# Side-chain swaps in a minibinder against an archaeal UPF0147 family protein

The binder covered a largely helical surface of a UPF0147 family protein from a Candidatus Woesearchaeota archaeon. This surface combined hydrophobic side chains, among them a tryptophan, with polar groups, glutamates and a lysine. All structures and effects on binding described here were inferred by computation, and none was observed experimentally.

Target sequence, possibly a single domain of the protein: MTEKEGVNNEAEKLNEIVDALSAINNDPAVPKSVREKVKNSIETLNQENLDLAVKINKSLQELEEITENQGIPAYTKTQIWGAVSLLESVPVEQ

Starting binder, 64 residues: SALRAERRRRRLGIALRFAEDALREDGNVELARAYIEGAKDDPELFRRVEEAFLRTLREIEAAQ

Co-folded model of the target and the binder:
């Protein structure tokens, strides 16, 4: 096999996560407090000066804090869960 | 390691919260179980989350 396996797989997953979170951030039916926390998670994932493992853990912490909010639409919880599952699937140091 | 364990704990906590929401807001037991099933990476933590979920389910059923 002449190709290096897994090249760009992490970047592709991070792009998927950011896209999913951006959809939530841009949805006016989502409570503002939730959109602000989603925006923070996007900013964390886009920071160039953080280690990947730090980005993933901090983003998960921010998404967990969202679950404390009231009035999150059911379809938004599905979107958040998708992002959480993608974040967990990113290979990090261990 | 501590970071890997923290990620698993956070994911299970989110799953439990969304499972409880599905039960309390929508009465949707099948969706609630799907959240719990989707989060079973660590058997010890999963068992604790499953017990909390079943307790919530019993409370809701008793109130009906």
């Amino acid at each position: 096999m002449t190709e290096k396996e897994g090249v760009n797989n992490e970047a592709e997953k991070l792009n998927e996560i950011v896209d999913a979170l951006s959809a939530i951030n841009n949805d006016p039916a989502v409570p503002k407090s939730v959109r602000e926390k989603v925006k923070n998670s996007i900013e964390t994932l886009n920071q160039e000066n953080l280690d990947l493992a730090v980005k993933i853990n901090k983003s998960l912490q921010e998404l967990e804090e969202i679950t404390e909010n009231q009035g999150i639409p059911a379809y938004t919880k599905t979107q958040i869960w998708g992002a959480v599952s993608l974040l967990e699937s990113v290979p990090v140091e261990q | 390691s501590a970071l890997r364990a923290e990620r698993r704990r956070r994911r299970l906590g989110i799953a439990l919260r969304f499972a409880e929401d599905a039960l309390r807001e929508d009465g949707n037991v099948e969706l609630a179980r799907a959240y719990i099933e989707g989060a079973k990476d660590d058997p010890e933590l999963f068992r604790r989350v499953e017990e909390a979920f079943l307790r919530t389910l019993r409370e809701i059923e008793a109130a009906q």

In the starting model, the binder's first helix ran along the target from Ile56 and Asn57, past Leu60, Glu64 and Thr67, to Lys77. Both this helix and the second one touched target Trp81. At each step, a swap was made in the current lead and compared against it.

## 1. E25R

Computed binding went down with E25R. Glu25, in the binder's first helix, had formed a salt bridge with target Lys77, and arginine put a positive charge beside that lysine instead. The exchange of attraction for repulsion probably explained the loss, and the starting design remained the current lead.

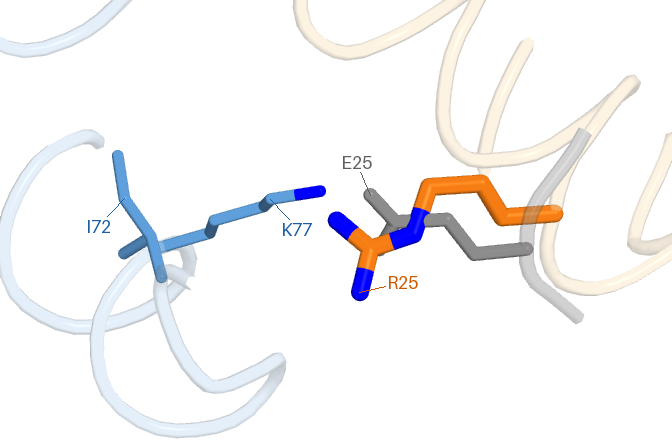
The E25R swap near target Ile72 and Lys77, with the old side chain in gray, the new one in orange and target residues in blue. The close-ups each come from a single predicted structure, whose polar contacts are dashed; some don't hold up in repeat predictions, and the text doesn't count them.

## 2. R10I

With R10I, computed binding went up. Arg10, in the first helix, had rested against target Leu60, Gln61 and Glu64 and formed a salt bridge with the glutamate. Isoleucine gave up the bridge but kept all three neighbors, while binder Arg7 gained a hydrogen bond to target Asn57.

A compact hydrophobic group may have suited Leu60 and the aliphatic parts of the nearby side chains better than a flexible, charged one. R10I was carried forward.

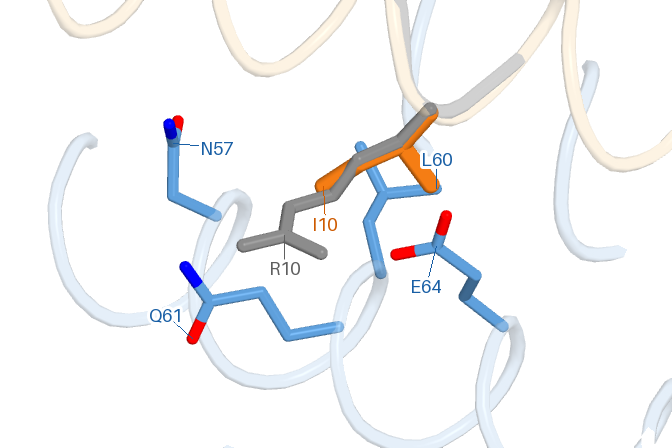
The R10I swap with target Asn57, Leu60, Gln61 and Glu64.

## 3. Y35F

Y35F lowered computed binding. Tyr35, in the second helix, had leaned on target Trp81, and phenylalanine, which lacks the hydroxyl, reached Lys77 and Thr78 as well. Elsewhere, binder Arg11 gained a salt bridge to target Glu88, while binder Asp21 lost its bridge to Lys77. That lost pairing may have contributed, although the mixed changes pointed to no single cause. Tyrosine was retained.

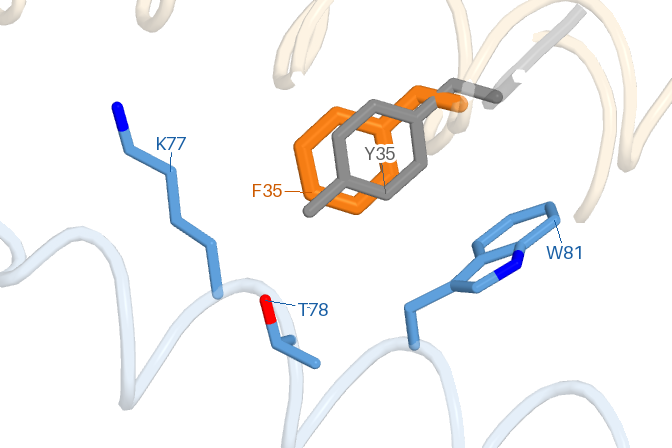
The Y35F swap with target Lys77, Thr78 and Trp81.

## 4. D26H

Computed binding fell after D26H. Asp26, in the first helix, had made no persistent contact with the target, and histidine only grazed target Ala74. The swap removed a negative charge, but the contacts did not explain the decline. It was not kept.

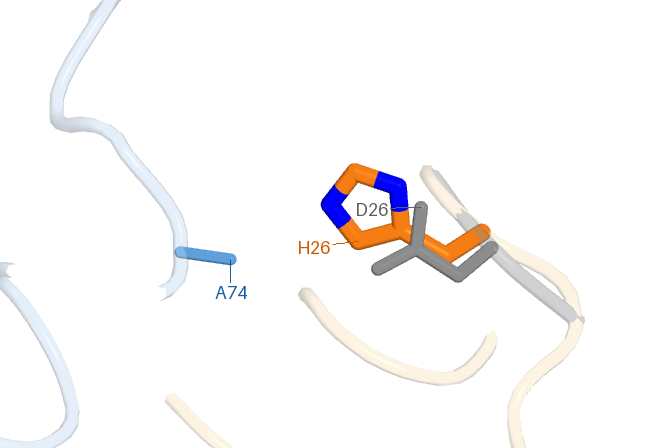
The D26H swap beside target Ala74.

## 5. R17K

R17K left computed binding about the same. Arg17, in the first helix, had lain against target Thr67 and donated a hydrogen bond to its backbone. Lysine preserved the positive charge and the contact but lost the hydrogen bond, which therefore seemed to contribute little. The current lead kept its arginine.

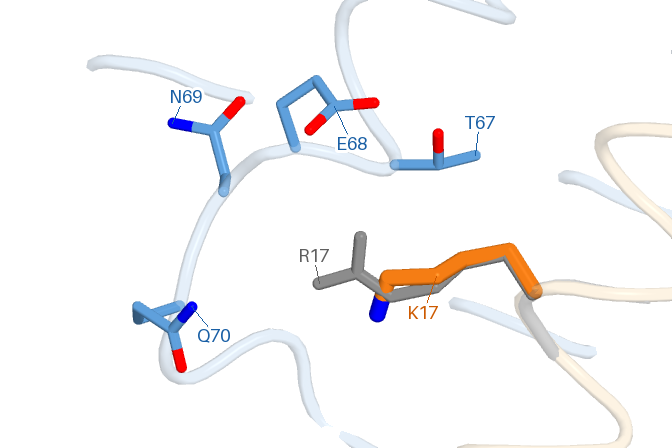
The R17K swap with target Thr67, Glu68, Asn69 and Gln70.

## 6. L3H

After L3H, computed binding was essentially unchanged. Leu3, near the start of the first helix, had touched target Asn57 and hydrogen-bonded to it through the binder's backbone. With histidine, a hydrogen bond to the same asparagine took the place of those interactions. This end of the interface apparently accepted either a polar or a hydrophobic side chain, and leucine stayed.

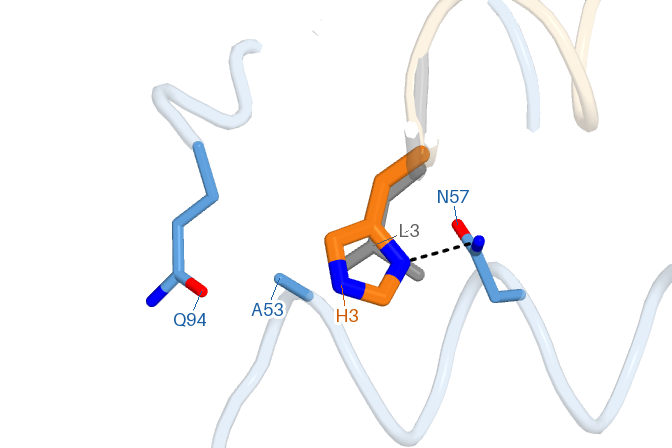
The L3H swap with target Ala53, Asn57 and Gln94.

## 7. A39T

A39T raised computed binding by a large margin. Both alanine and threonine at this second-helix position touched target Trp81, but the surrounding contacts shifted. Binder Tyr35 gained hydrogen bonds to the backbone and side chain of target Thr78, and binder Leu3 reached target Ala53. Meanwhile, binder Arg11 lost contact with Trp81 and Val84, and binder Ile14 also left Val84.

The larger, branched threonine may have fitted more snugly against the tryptophan and seated the binder differently along the surface. The design carrying R10I+A39T became the current lead.

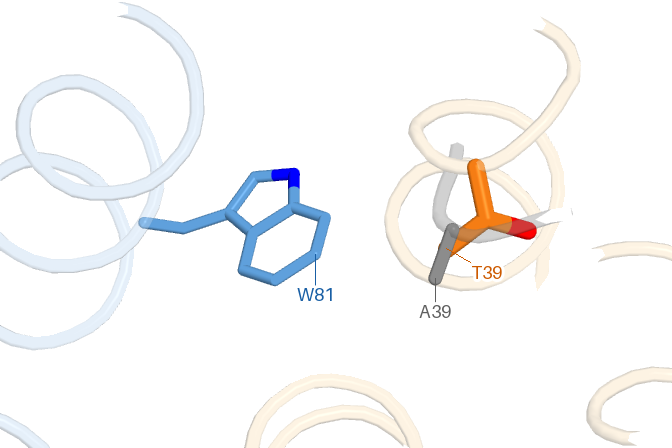
The A39T swap against target Trp81.

## 8. Y35F

In the new background, Y35F made no appreciable difference to computed binding. Phenylalanine lost both of the tyrosine's hydrogen bonds to target Thr78, but lay against Lys77, Thr78 and Trp81. Those bonds thus seemed dispensable, or were offset by the wider contact.

Unlike in step 3, the swap cost binder Asp21 no salt bridge, which may have been why the outcomes differed. Tyr35 remained in place.

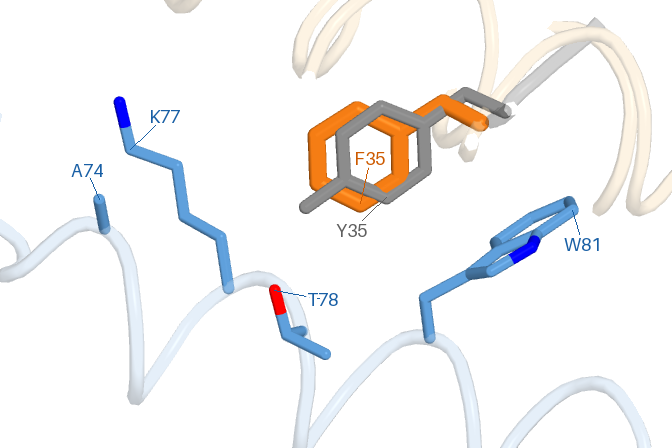
The Y35F swap with target Ala74, Lys77, Thr78 and Trp81.

## 9. R17K

Computed binding held steady when R17K was repeated. In this model, arginine and lysine each made only glancing contact with target Thr67. Together with step 5, this suggested that the target hardly distinguished between the two basic side chains. The swap was not adopted.

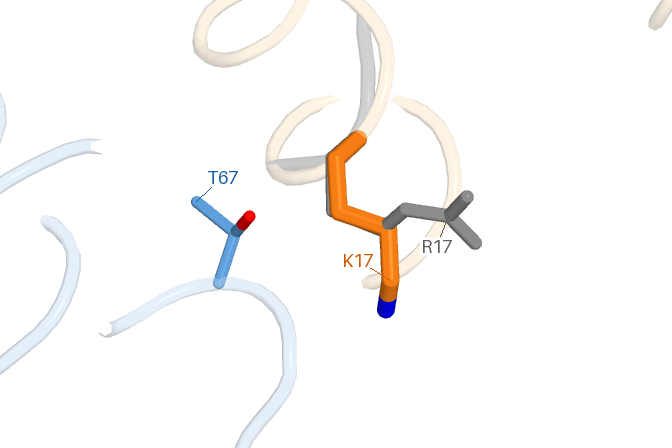
The R17K swap beside target Thr67.

## 10. D26H

D26H again brought computed binding down. Aspartate and histidine both just brushed target Ala74, so the contacts once more offered no explanation. Aspartate might have provided a longer-range attraction to target Lys77 that histidine did nothing to replace, but this was conjecture. Asp26 was retained.

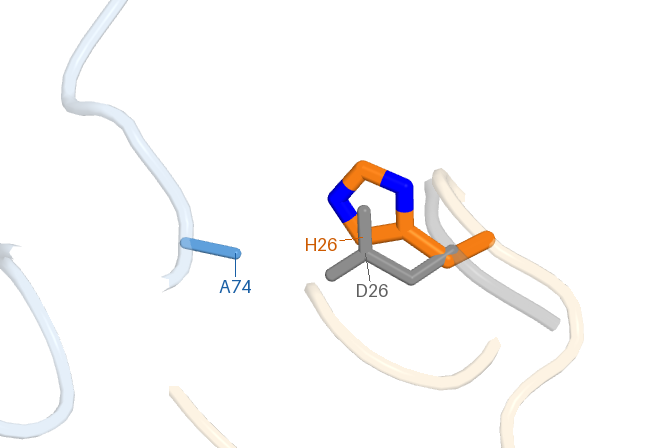
The D26H swap near target Ala74.

## 11. R11M

With R11M, computed binding dropped sharply. Arg11, in the first helix, had rested against target Glu88. Methionine kept that contact and added Trp81 and Val84, and binder Ile14 regained Val84 too. However, the swap removed a positive charge next to Glu88, and binder Arg7 lost its salt bridge to that glutamate.

The added hydrophobic contact apparently could not make up for the poorer charge match. The swap was discarded.

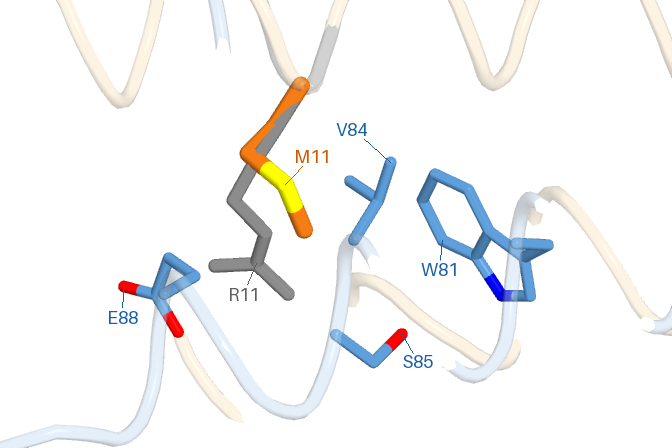
The R11M swap with target Trp81, Val84, Ser85 and Glu88.

## 12. R11Q

Computed binding went far down with R11Q. Like methionine, glutamine touched target Trp81, Val84 and Glu88, where arginine had touched only the glutamate. Binder Arg7 picked up a contact with target Ile56, and binder Leu3 lost the one with Ala53.

Arg7 lost no salt bridge this time, so that could not have been the shared cause. Both replacements, one hydrophobic and one polar, were uncharged, which suggested that the positive charge near Glu88 was what mattered. Both also restored contacts that had disappeared with A39T, so a partial return to the earlier seating was another possibility. Arg11 stayed.

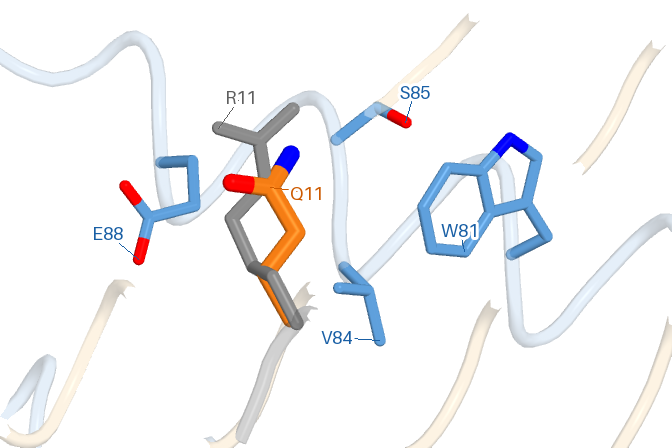
The R11Q swap with target Trp81, Val84, Ser85 and Glu88.

## 13. Y35M

Y35M produced no clear change in computed binding. Methionine gave up the hydrogen bonds to target Thr78, kept the contact with Trp81 and added one with Lys77. Binder Asp26 also gained a salt bridge to Lys77, and binder Leu31 settled against target Ala74.

In this background an aromatic ring did not appear essential at position 35, although the neighboring gains could have masked a cost. The current lead was unchanged.

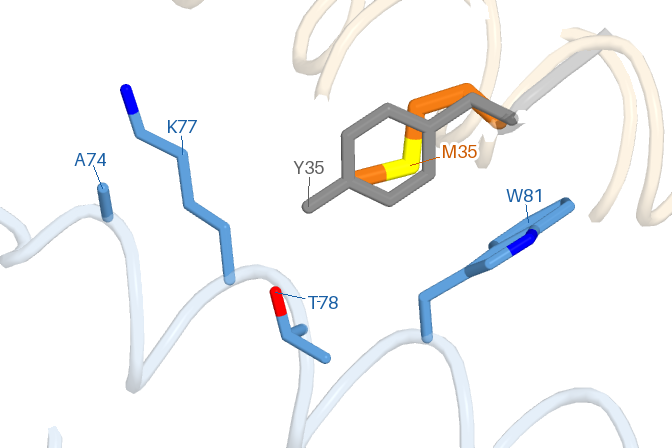
The Y35M swap with target Ala74, Lys77, Thr78 and Trp81.

## 14. I36V

Computed binding rose with I36V. Neither isoleucine nor valine at this second-helix position made lasting contact with the target. The only interface change was the loss of binder Tyr35's hydrogen bond to the side chain of target Thr78, so the contacts did not account for the gain.

Removing one carbon may have adjusted the binder's internal packing near Tyr35 and Thr39. I36V was carried forward.

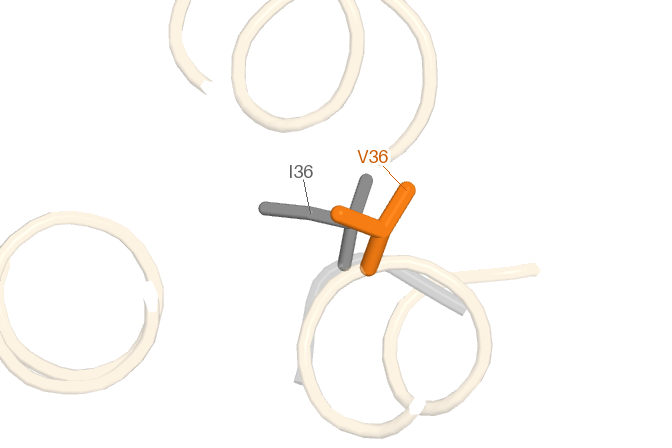
The I36V swap, with no target residue close enough to be drawn.

## 15. D26Y

After D26Y, computed binding stayed about level. Aspartate had only skimmed target Ala74, whereas tyrosine lay against it and formed hydrogen bonds to Lys77 and the backbone of Ile72. Binder Asp21, however, lost its packing against Lys77.

The new interactions may have roughly balanced that loss and the missing negative charge, a compensation histidine had not offered. Asp26 was kept.

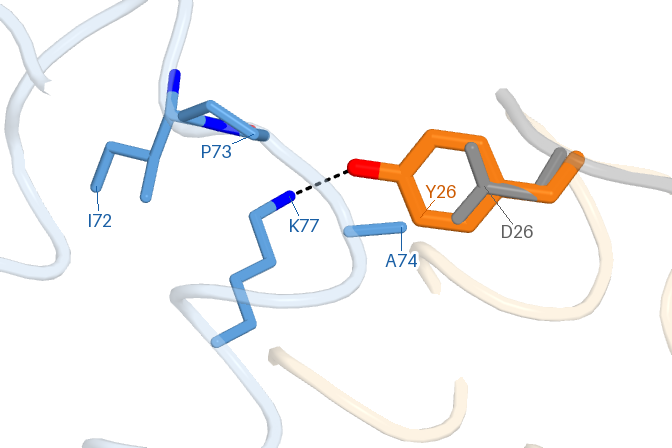
The D26Y swap with target Ile72, Pro73, Ala74 and Lys77.

## 16. L31R

L31R had no evident effect on computed binding. Leu31, in the second helix, had made marginal contact with target Thr78, and arginine only grazed Thr78 and Ala74. The position seemed too peripheral for even this change in chemistry to matter, and leucine was retained.

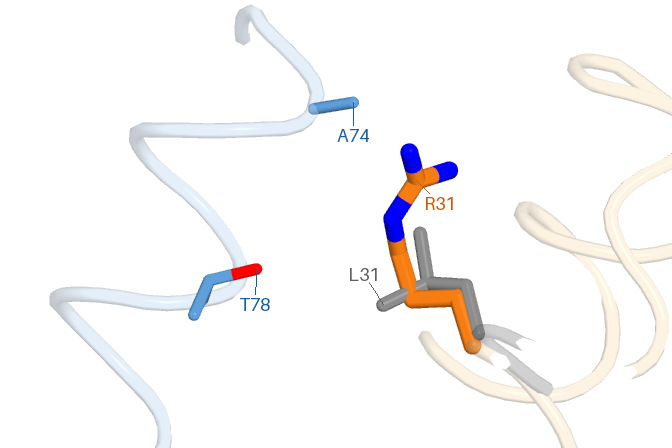
The L31R swap with target Ala74 and Thr78.

## The resulting design

The best design overall carried R10I+I36V+A39T. Its computed binding was far above that of the starting binder, and its interface was predicted with confidence.

Final sequence: SALRAERRRIRLGIALRFAEDALREDGNVELARAYVEGTKDDPELFRRVEEAFLRTLREIEAAQ

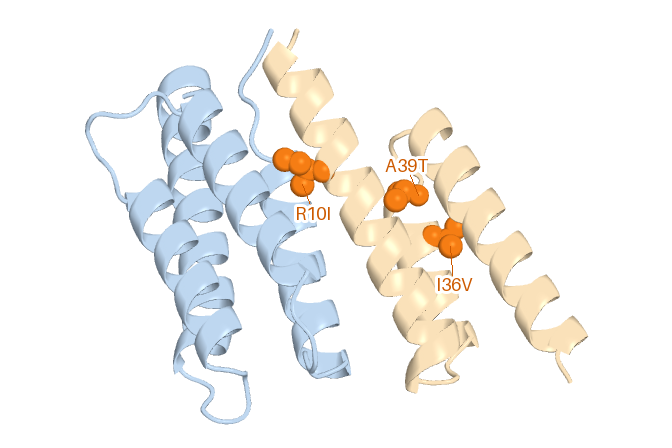
The whole final complex, with the target in pale blue, the binder in pale orange and the side chains that differed from the start as orange spheres.

## What the predictions favored for this target

The predictions favored a hydrophobic center on the binder's first helix. Ile10 covered target Leu60, Gln61 and Glu64, and was preferred to arginine. Ile14 and Ala15 met target Trp81, and Phe18 lay against Thr67, Lys77 and Ile80, although these three binder positions were never varied.

On the second helix, the small, branched Thr39 against Trp81 gave the largest predicted gain. Binder position 35 needed no particular side chain among the bulky ones tried once Thr39 was present, accepting tyrosine, phenylalanine or methionine. Valine was favored over isoleucine at position 36, apparently through an indirect effect.

Around this center, the models preferred complementary charges: binder Arg11 and Arg7 near target Glu88, and binder Asp21 and Glu25 at target Lys77. Binder positions 3, 17 and 31 tolerated the swaps tried. The changes to avoid were an uncharged residue at position 11, even one making more contacts, a positive charge at position 25, and histidine at position 26.